The target is a phosphoglycerate mutase from Bacillales, or possibly one domain of it. Enzymes of this name interconvert 3-phosphoglycerate and 2-phosphoglycerate.

Target sequence: MKIGLVRHFKVAHEFPTGRSLTADDMKQWFEDYDAADIIFGTTLFGVEEWQECYCSDMSRAVKTAEHIYPGTVHRMEELREIPSPPLKGRVKLPFILWAIWIRSCSVFNKQTRAEIKIAERRINKVLDEVFAKGERDVLIVSHAALMVYIRKELIRRGFTGPKFKIASNGKPYVFERC

The site is a largely hydrophobic helical surface running from Ile96 to Phe108, with Arg103 partway along it. Loops at its edges contribute Thr17 to Ser20, Val91 to Pro94, Asn109 and Lys165. The binder is a 69-residue miniprotein with three helices.

Starting binder sequence: QELSEDEAVRTWEALMAELIDLVESGSSPEAILEVAVKIVDLVNKYEGDDEDDEEIAAAIEEELEKLSQ

The predicted pose of the binder on its target:
Amino acid sequence: MKIGLVRHFKVAHEFPTGRSLTADDMKQWFEDYDAADIIFGTTLFGVEEWQECYCSDMSRAVKTAEHIYPGTVHRMEELREIPSPPLKGRVKLPFILWAIWIRSCSVFNKQTRAEIKIAERRINKVLDEVFAKGERDVLIVSHAALMVYIRKELIRRGFTGPKFKIASNGKPYVFERC
Amino acid sequence: QELSEDEAVRTWEALMAELIDLVESGSSPEAILEVAVKIVDLVNKYEGDDEDDEEIAAAIEEELEKLSQ
């Protein structure tokens, strides 16, 4: 059985470089990112023939899945990106330092750890639903942060496959279980 | 050195406070980078996966240099 993980295509919204941002600037950037269109690319599959496709119901994931998969795509809100931690404070930081803070919250911030547990339950629901249909080769289109935890759960369920810290947009990460 | 979970959280909070103080005081990119890398190192220890800190450090340094122009 094969599971292909694909991160949606790049969003047509530039990362803010060369300036410092407040928490409100960061919130606005995330809102604009969620509203922006994608830049369509090409996903190169090997010899895999995907029998089903599931995707996040967020626009960027739906558009990616419909572009790369010719059949019916099953949209699931359980495949949505993990919410960022609440951004607050008056400090101005460059985007990279905000990103480091957000990532560090996933390890040390109690509220963020609770959000990750919710995401893990969503992932379990998705994979239980996928596997309930039997041994099928399935494509899953999702988001950078959630895919880290999808990978961890696939490994826990006996799959083998590639490692990644931050998945490349539109690249297939294929996991297999014999 | 390995820290307990409570010690790790307190260390994280202290490093974040130091990072913010350095940024707000207009400290050098080198001083800010040093603290930022310590935060990344702490995250890697308690995330359970090894990551390439050199790539992250280079990205931090590049952005800090843009801001110092």

All structures and outcomes below are predictions from a structural model, plausible but untested by experiment.

## Variant 1

The binder receives Glu24Trp, Ile32Phe and Asp49Ser. Glu24, in helix 1, rests against target Val91; Ile32, in helix 2, grazes target Leu97; loop residue Asp49 has no stable partner.

Introduced into this binder, these substitutions are a large setback for predicted binding. The model cannot place the variant reliably, so contacts offer no explanation.

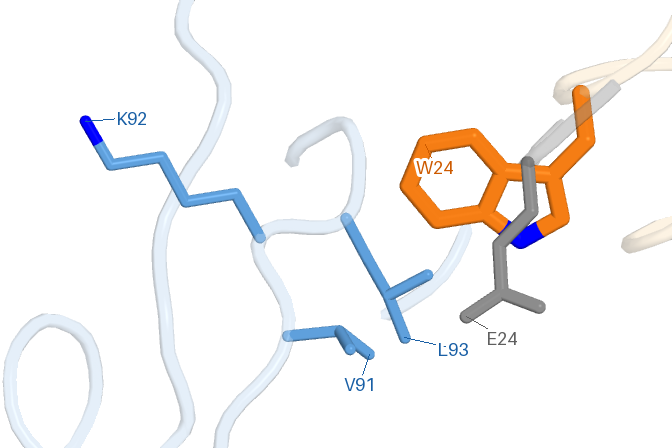
Glu24Trp near target Val91, Lys92 and Leu93, with the old side chain gray, the new one orange and target residues blue. These views use one predicted model apiece and draw its polar contacts as dashes; only those that persist from model to model count as bonds in the text.

## Variant 2

Ile32Leu comes with Leu64Val and Lys66Gln in helix 3. On the target, Ile32 brushes Leu97, Leu64 brushes Pro94 and Leu97, and Lys66 lies against Gly18.

In a phrase, the prediction is much worse. None of the new side chains keeps a steady contact, and binder Val9 loses target Phe108. Even light peripheral contacts may help seat the helices.

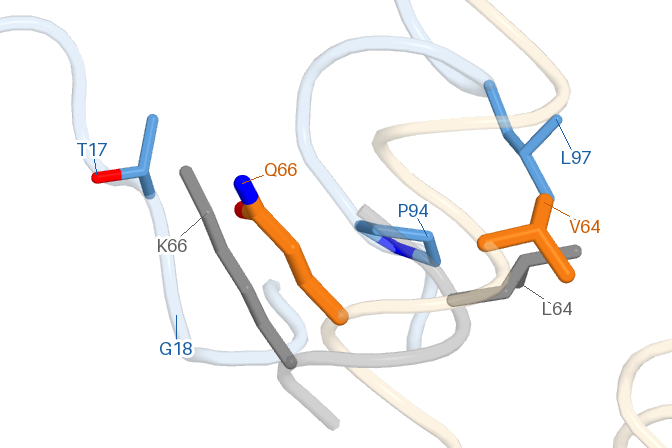
Lys66Gln and Leu64Val near target Thr17, Gly18, Pro94 and Leu97.

## Variant 3

The substitutions are Val9Ile, Ile32Leu and Asp50Tyr. Val9, in helix 1, touches target Phe108, while Ile32 and loop residue Asp50 only skim target Leu97 and Lys165, respectively.

Of the two, the starting design and this variant, the better predicted binder is the starting design. Ile9 keeps Phe108, but Leu32 and Tyr50 find no partner. Binder Asn44 also loses its hydrogen bond to target Arg103, so the cost may be indirect.

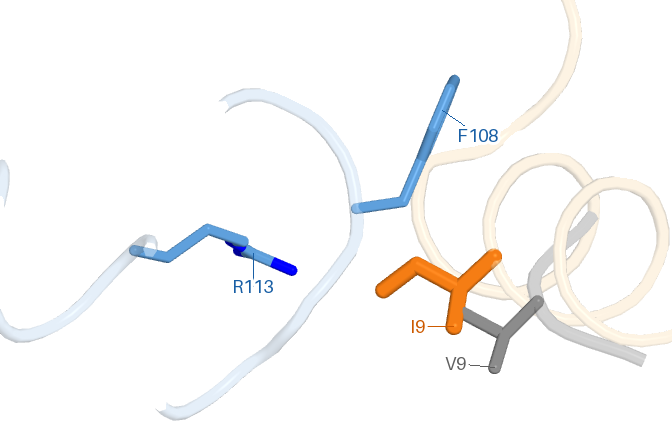
Val9Ile near target Phe108 and Arg113.

## Variant 4

Ala8Val, Leu42Trp and Leu67Trp enlarge a side chain in each helix. Ala8 and Leu42 flank target Phe108, and Leu67 lies along target Gly18, Arg19 and Pro94.

Together they are a major setback for modelled binding. Val8 and Trp42 still touch Phe108, but binder Val9 no longer does, and Trp67 retains only Pro94. The added bulk probably crowds surfaces that already fit.

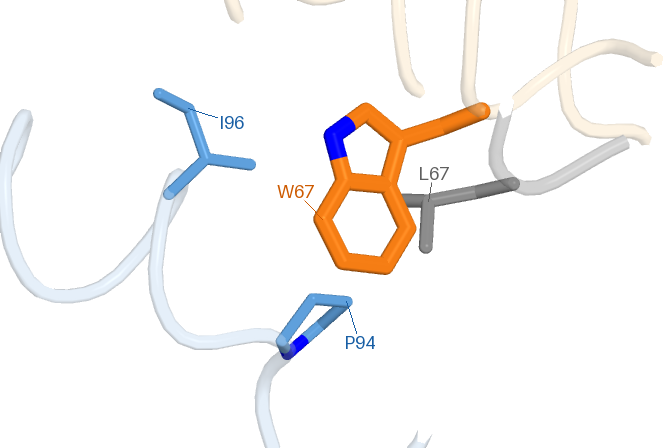
Leu67Trp near target Pro94 and Ile96, with the earlier binder superposed.

## Variant 5

Asn44Tyr, Glu47Ala and Glu51Asp alter the binder's polar partners of target Arg103. Asn44 hydrogen-bonds to it and both glutamates form salt bridges with it; Glu47 also touches target Val107, and Glu51 target Lys165.

Summed up, the computed result is far worse. All these links to Arg103 disappear, leaving only faint contact with Val107 and Lys165. Stripping the arginine of its polar partners at once is a likely cost.

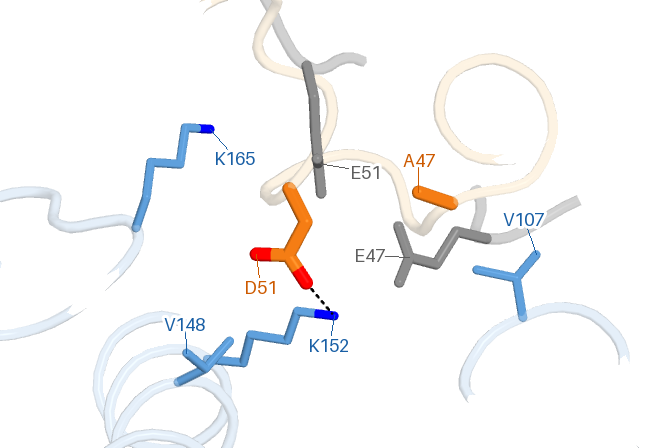
Glu51Asp and Glu47Ala near target Val107, Val148, Lys152 and Lys165, with the earlier binder superposed.

## Variant 6

Here the binder carries Met16Trp, Glu47Lys and Glu63Ala. Met16 sits against target Trp101, and Glu47 pairs with target Arg103. Glu63, in helix 3, touches target Thr17 and Ile96 and hydrogen-bonds to the Gly18 backbone.

Between the starting design and this variant, neither is predicted to bind better, and the starting design stays. The binder shifts, and Trp16 reaches target Leu93 as well as Trp101. That extra packing may offset Lys47's positive charge beside Arg103 and Ala63's retention of Ile96 alone.

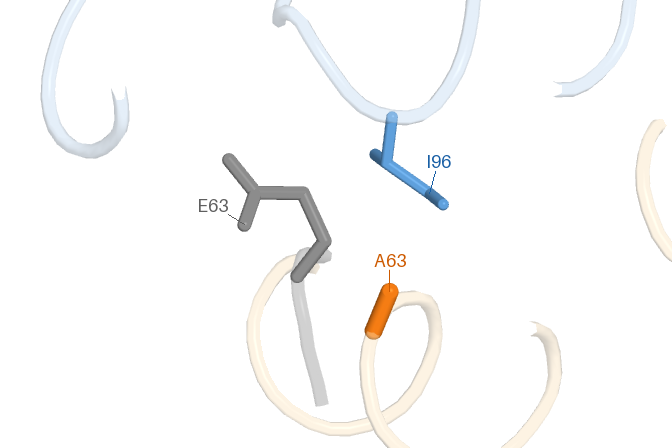
Glu63Ala beside target Ile96, with the earlier binder superposed.

## Variant 7

Trp12Tyr is combined with Val40Leu and Leu67Glu. Trp12, in helix 1, hydrogen-bonds to target Ser104 and covers Cys105, Phe108 and Asn109. Val40 touches target Ile100, and Leu67 the target's loops.

For predicted binding, this set is a severe setback. Leu40 and Glu67 preserve their contacts, and Glu67 adds a hydrogen bond to the target Arg19 backbone. Tyr12 holds Ser104 and Phe108 but loses Cys105 and Asn109, suggesting that a single ring covers too little.

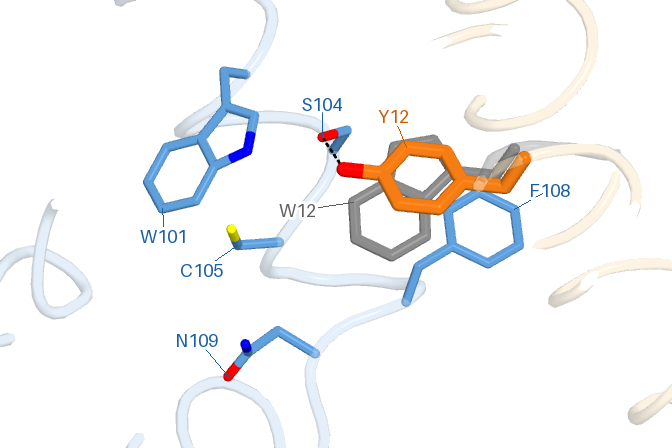
Trp12Tyr among target Trp101, Ser104, Cys105, Phe108 and Asn109.

## Variant 8

The substitutions are Glu30Asp and Tyr46Met in helix 2, and Ile56Leu in helix 3. Glu30 has no steady partner, Tyr46 leans on target Phe108, and Ile56 grazes target Arg103.

In a word, the prediction is better, and all three substitutions are carried forward in the best design so far. Met46 spans target Val107 and Phe108, Leu56 meets target Ile96, and Asp30 still has no partner. Added hydrophobic packing is the likely benefit, though individual shares are unknown.

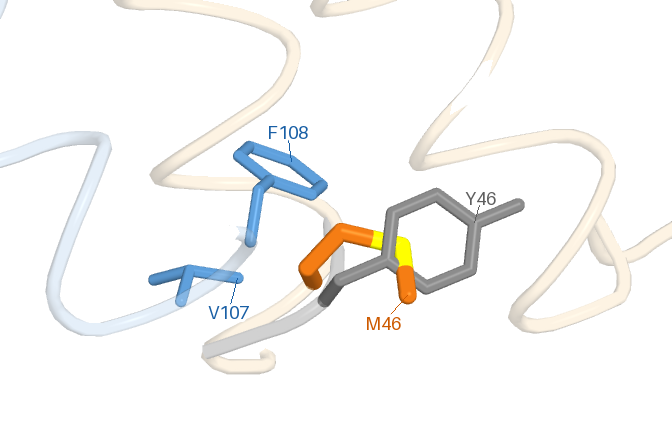
Tyr46Met beside target Val107 and Phe108.

## Variant 9

Leu19Phe and Asn44Asp accompany Met46Tyr, a reversion. Leu19, in helix 1, touches target Leu97; Asn44 hydrogen-bonds to target Arg103; Met46 covers target Val107 and Phe108.

Of the best design so far and this variant, the former is predicted to bind much better. Phe19 adds target Leu93, and Asp44 forms salt bridges with target Arg103 and Lys165. However, Tyr46 gives up Val107 and binder Ile39 loses target Ile100. Exposed charge pairs may be poor compensation for lost packing.

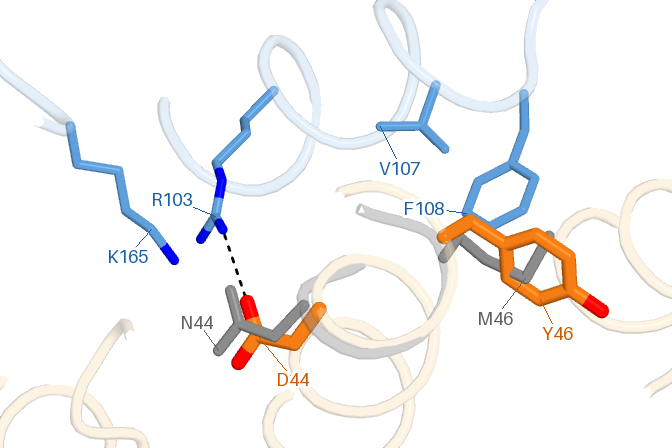
Met46Tyr and Asn44Asp near target Arg103, Val107, Phe108 and Lys165.

## Variant 10

Leu19Phe, Val23Tyr and Ala59Phe each introduce a ring. Leu19 and Val23, in helix 1, contact target Leu97 and Leu93, respectively, while Ala59, in helix 3, skims target Ile96.

These rings are a large setback for computed binding. Phe19 adds target Ile100, Tyr23 trades Leu93 for target Pro94 and a hydrogen bond to Ser20, and Phe59 finds no partner. Binder Ile20 and Glu24 both lose target Val91, suggesting that the bulk unseats helix 1.

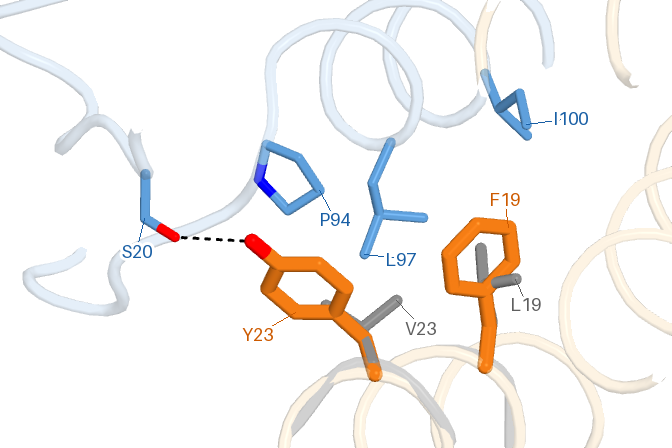
Val23Tyr and Leu19Phe near target Ser20, Pro94, Leu97 and Ile100, with the earlier binder superposed.

## Variant 11

The binder takes Val43Met, Leu56Val and Glu63Arg. Val43, in helix 2, lies on target Arg103 and Ser104. Leu56 and Glu63 share target Ile96, and Glu63 also holds target Thr17 and Gly18.

The modelled outcome, in short, is far worse. Met43 extends to target Val107 and Phe108, but Val56 loses Ile96 and Arg63 keeps only that residue. The binder shifts, its Ile39 and Val40 leaving target Ile100. Weaker anchoring by helix 3 may be responsible.

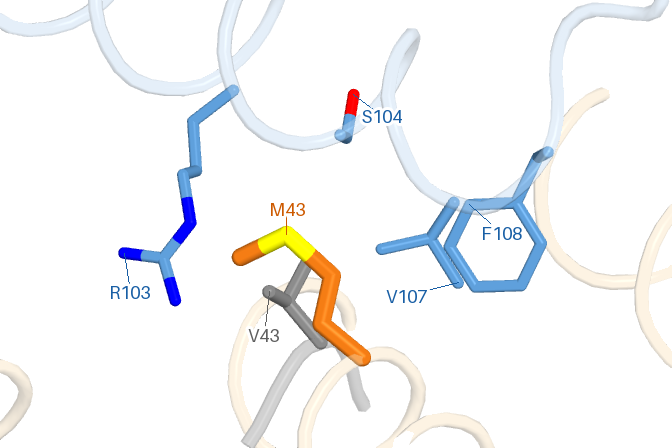
Val43Met near target Arg103, Ser104, Val107 and Phe108.

## Variant 12

Val40Thr, Met46Phe and Glu47Asp all fall in helix 2. Val40 touches target Ile100, Met46 covers target Val107 and Phe108, and Glu47 now rests chiefly on Val107.

Set against this variant, the best design so far is the better predicted binder. Polar Thr40 scarcely reaches Ile100, Phe46 keeps only Phe108, and Asp47 exchanges Val107 for a salt bridge with target Lys152. Uncovering Val107 and Ile100 plausibly accounts for the decline.

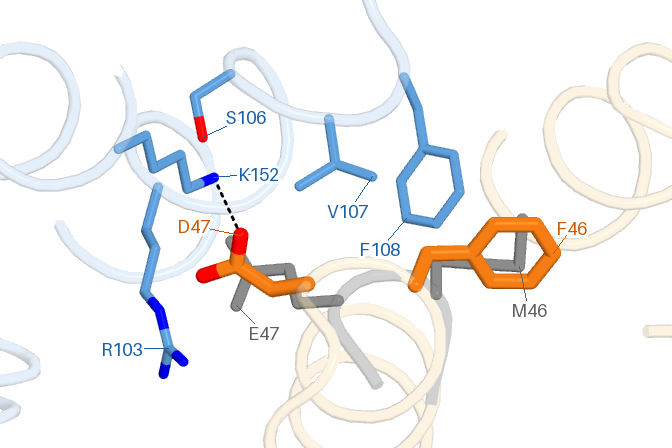
Glu47Asp and Met46Phe near target Arg103, Ser106, Val107, Phe108 and Lys152.

## Variant 13

Next come Ala36Leu, Glu47Lys and Ala59Ser. Ala36, in helix 2, lightly touches target Leu97 and Ile100; Glu47 rests on target Val107; Ala59 skims target Ile96.

Introduced together, they set predicted binding far back. No reliable placement emerges, leaving the cause open. Lys47 also appeared in the neutral variant 6, so charge reversal alone is an uncertain explanation.

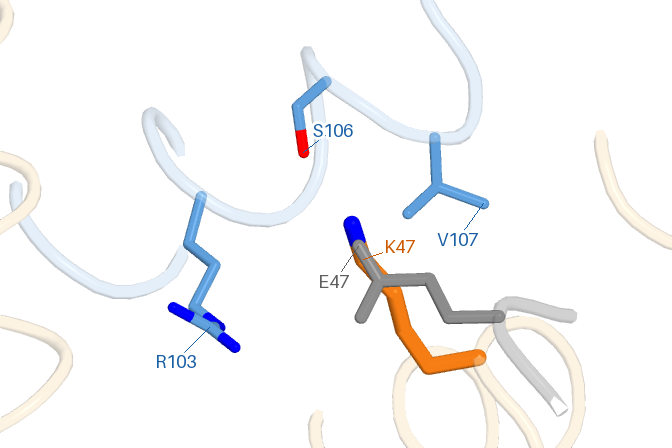
Glu47Lys near target Arg103, Ser106 and Val107.

## Variant 14

The substitutions are Glu47Ala, Glu63Phe and Leu67Gln. On the target, Glu47 touches Val107, Glu63 holds Thr17, Gly18 and Ile96, and Leu67 lines Gly18, Arg19 and Pro94.

Put briefly, the prediction is much worse. Ala47 and Gln67 make no steady contact, Phe63 keeps only Ile96, and binder Met46 loses Val107. The binder probably loosens at both ends of the site.

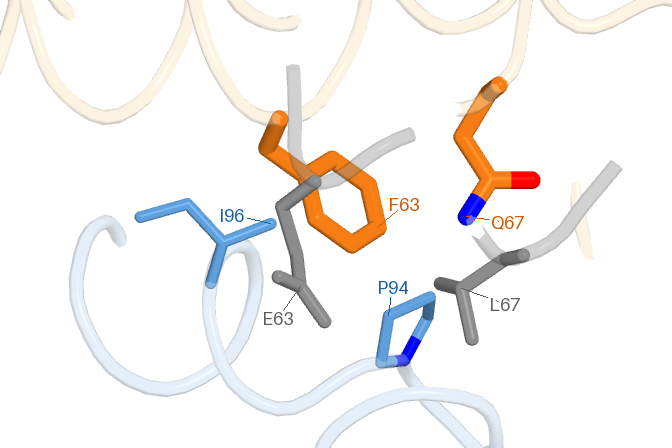
Glu63Phe and Leu67Gln near target Pro94 and Ile96, with the earlier binder superposed.

## Variant 15

Glu47Ser is joined by Ala59Asp and Leu64Phe. Glu47 lies against target Val107, Ala59 brushes target Ile96, and Leu64 brushes target Pro94 and Leu97.

Of the two designs, the model favors the best design so far over this variant. Phe64 sits more firmly on Pro94 and Leu97, but Asp59 has no partner, Ser47 only grazes Val107 and target Arg103, and binder Met46 leaves Val107. These losses seem to outweigh the gain.

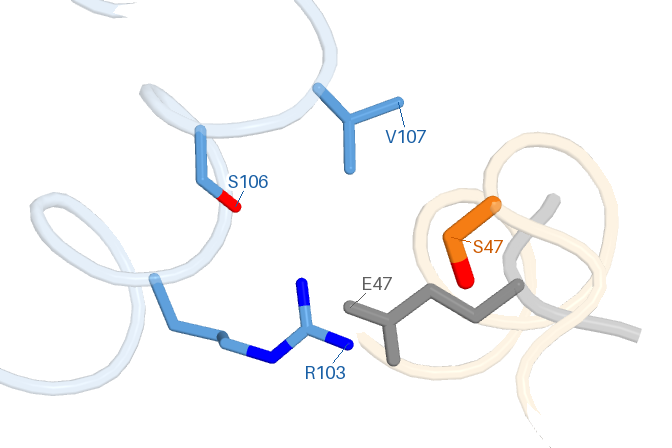
Glu47Ser near target Arg103, Ser106 and Val107.

## Variant 16

This variant has Trp12Met, Leu42Ile and Leu56Glu. Trp12 spans target Ser104, Cys105, Phe108 and Asn109; Leu42 touches Phe108; Leu56 touches target Ile96.

The combination is a major setback for expected binding. Met12 reaches target Val107 but loses Cys105, Asn109 and the Ser104 hydrogen bond. Ile42 moves to Val107, binder Met46 loses Phe108, and Glu56 swaps Ile96 for a salt bridge with target Arg103. Dismantling the cluster around Phe108 is a likely cause.

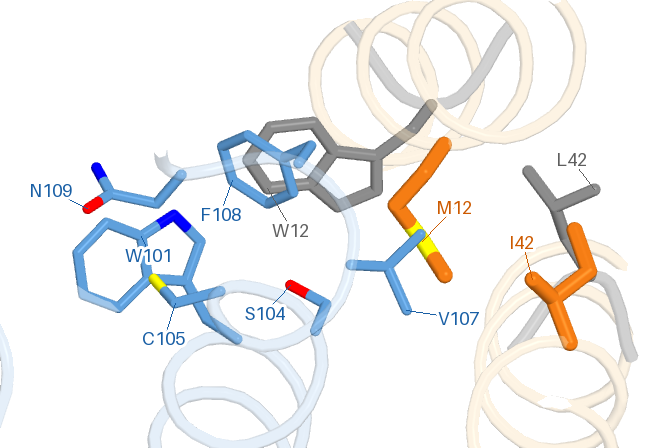
Trp12Met and Leu42Ile near target Trp101, Ser104, Cys105, Val107, Phe108 and Asn109.

## Variant 17

The binder receives Val40Ile, Val43Met and Leu67Val. On the target, Val40 touches Ile100, Val43 touches Arg103 and Ser104, and Leu67 lines Gly18, Arg19 and Pro94.

In a word, the computed result is better, and these substitutions join the best design so far. Met43 adds target Val107 and Phe108, and Val67 preserves the loop contacts, although Ile40 only grazes Ile100 and binder Asn44 loses its hydrogen bond to Arg103. Methionine's reach may drive the gain, but variant 11 shows that its companions matter.

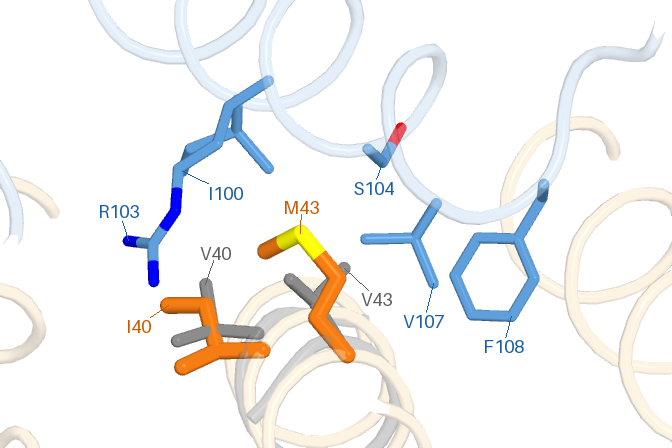
Val43Met and Val40Ile near target Ile100, Arg103, Ser104, Val107 and Phe108.

## Variant 18

The substitutions are Glu47Asp, Glu63Pro and Lys66Arg. Glu47 rests on target Val107, Glu63 holds target Thr17, Gly18 and Ile96, and Lys66 now only brushes Gly18.

Between the best design so far and this variant, the former is by far the better predicted binder. Asp47 just skims Val107, Pro63 has no steady contact, and Arg66 grazes target Phe15. The binder shifts, and its Val67 leaves target Gly18 and Arg19. Proline, unable to donate a backbone hydrogen bond, probably distorts helix 3.

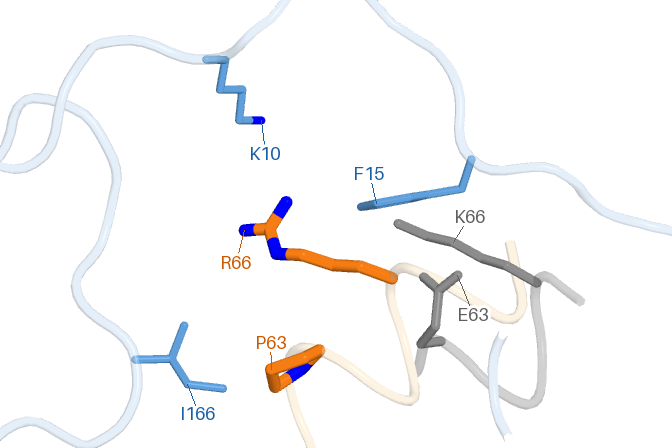
Glu63Pro and Lys66Arg near target Lys10, Phe15 and Ile166, with the earlier binder superposed.

## What the target wants

The best design overall is variant 17, carrying Glu30Asp, Val40Ile, Val43Met, Tyr46Met, Ile56Leu and Leu67Val. Its interface is modelled with confidence, and its predicted binding is far better than the starting design's.

Final binder sequence: QELSEDEAVRTWEALMAELIDLVESGSSPDAILEVAVKIIDLMNKMEGDDEDDEELAAAIEEELEKVSQ

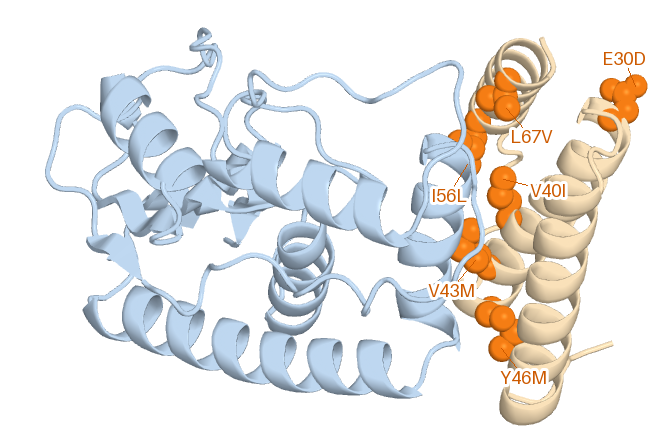
The final complex, with the target pale blue, the binder pale orange and side chains that differ from the start as orange spheres.

The predictions favor a close hydrophobic fit around target Val107 and Phe108. In the binder, this means Trp12 for breadth and a hydrogen bond to target Ser104, flexible methionines at 43 and 46, and modest aliphatic side chains at 8, 9 and 42. Glu47 helps cover Val107, and Asp49 and Asp53 pair with target Lys165.

Further along, binder Met16, Leu19, Ile20 and Val23 supply nonpolar contact with target Trp101, Leu97, Val91 and Leu93, respectively, and Ile60 covers target Ile96 and Ile100. At the target loop containing Gly18, the predictions favor glutamate at binder position 63 and a compact hydrophobic residue at 67.

They disfavor several bulky rings added together, smaller replacements for Trp12, proline in helix 3, and salt bridges gained at the expense of packing. Because substitutions always came in groups, these preferences are inferences from combinations.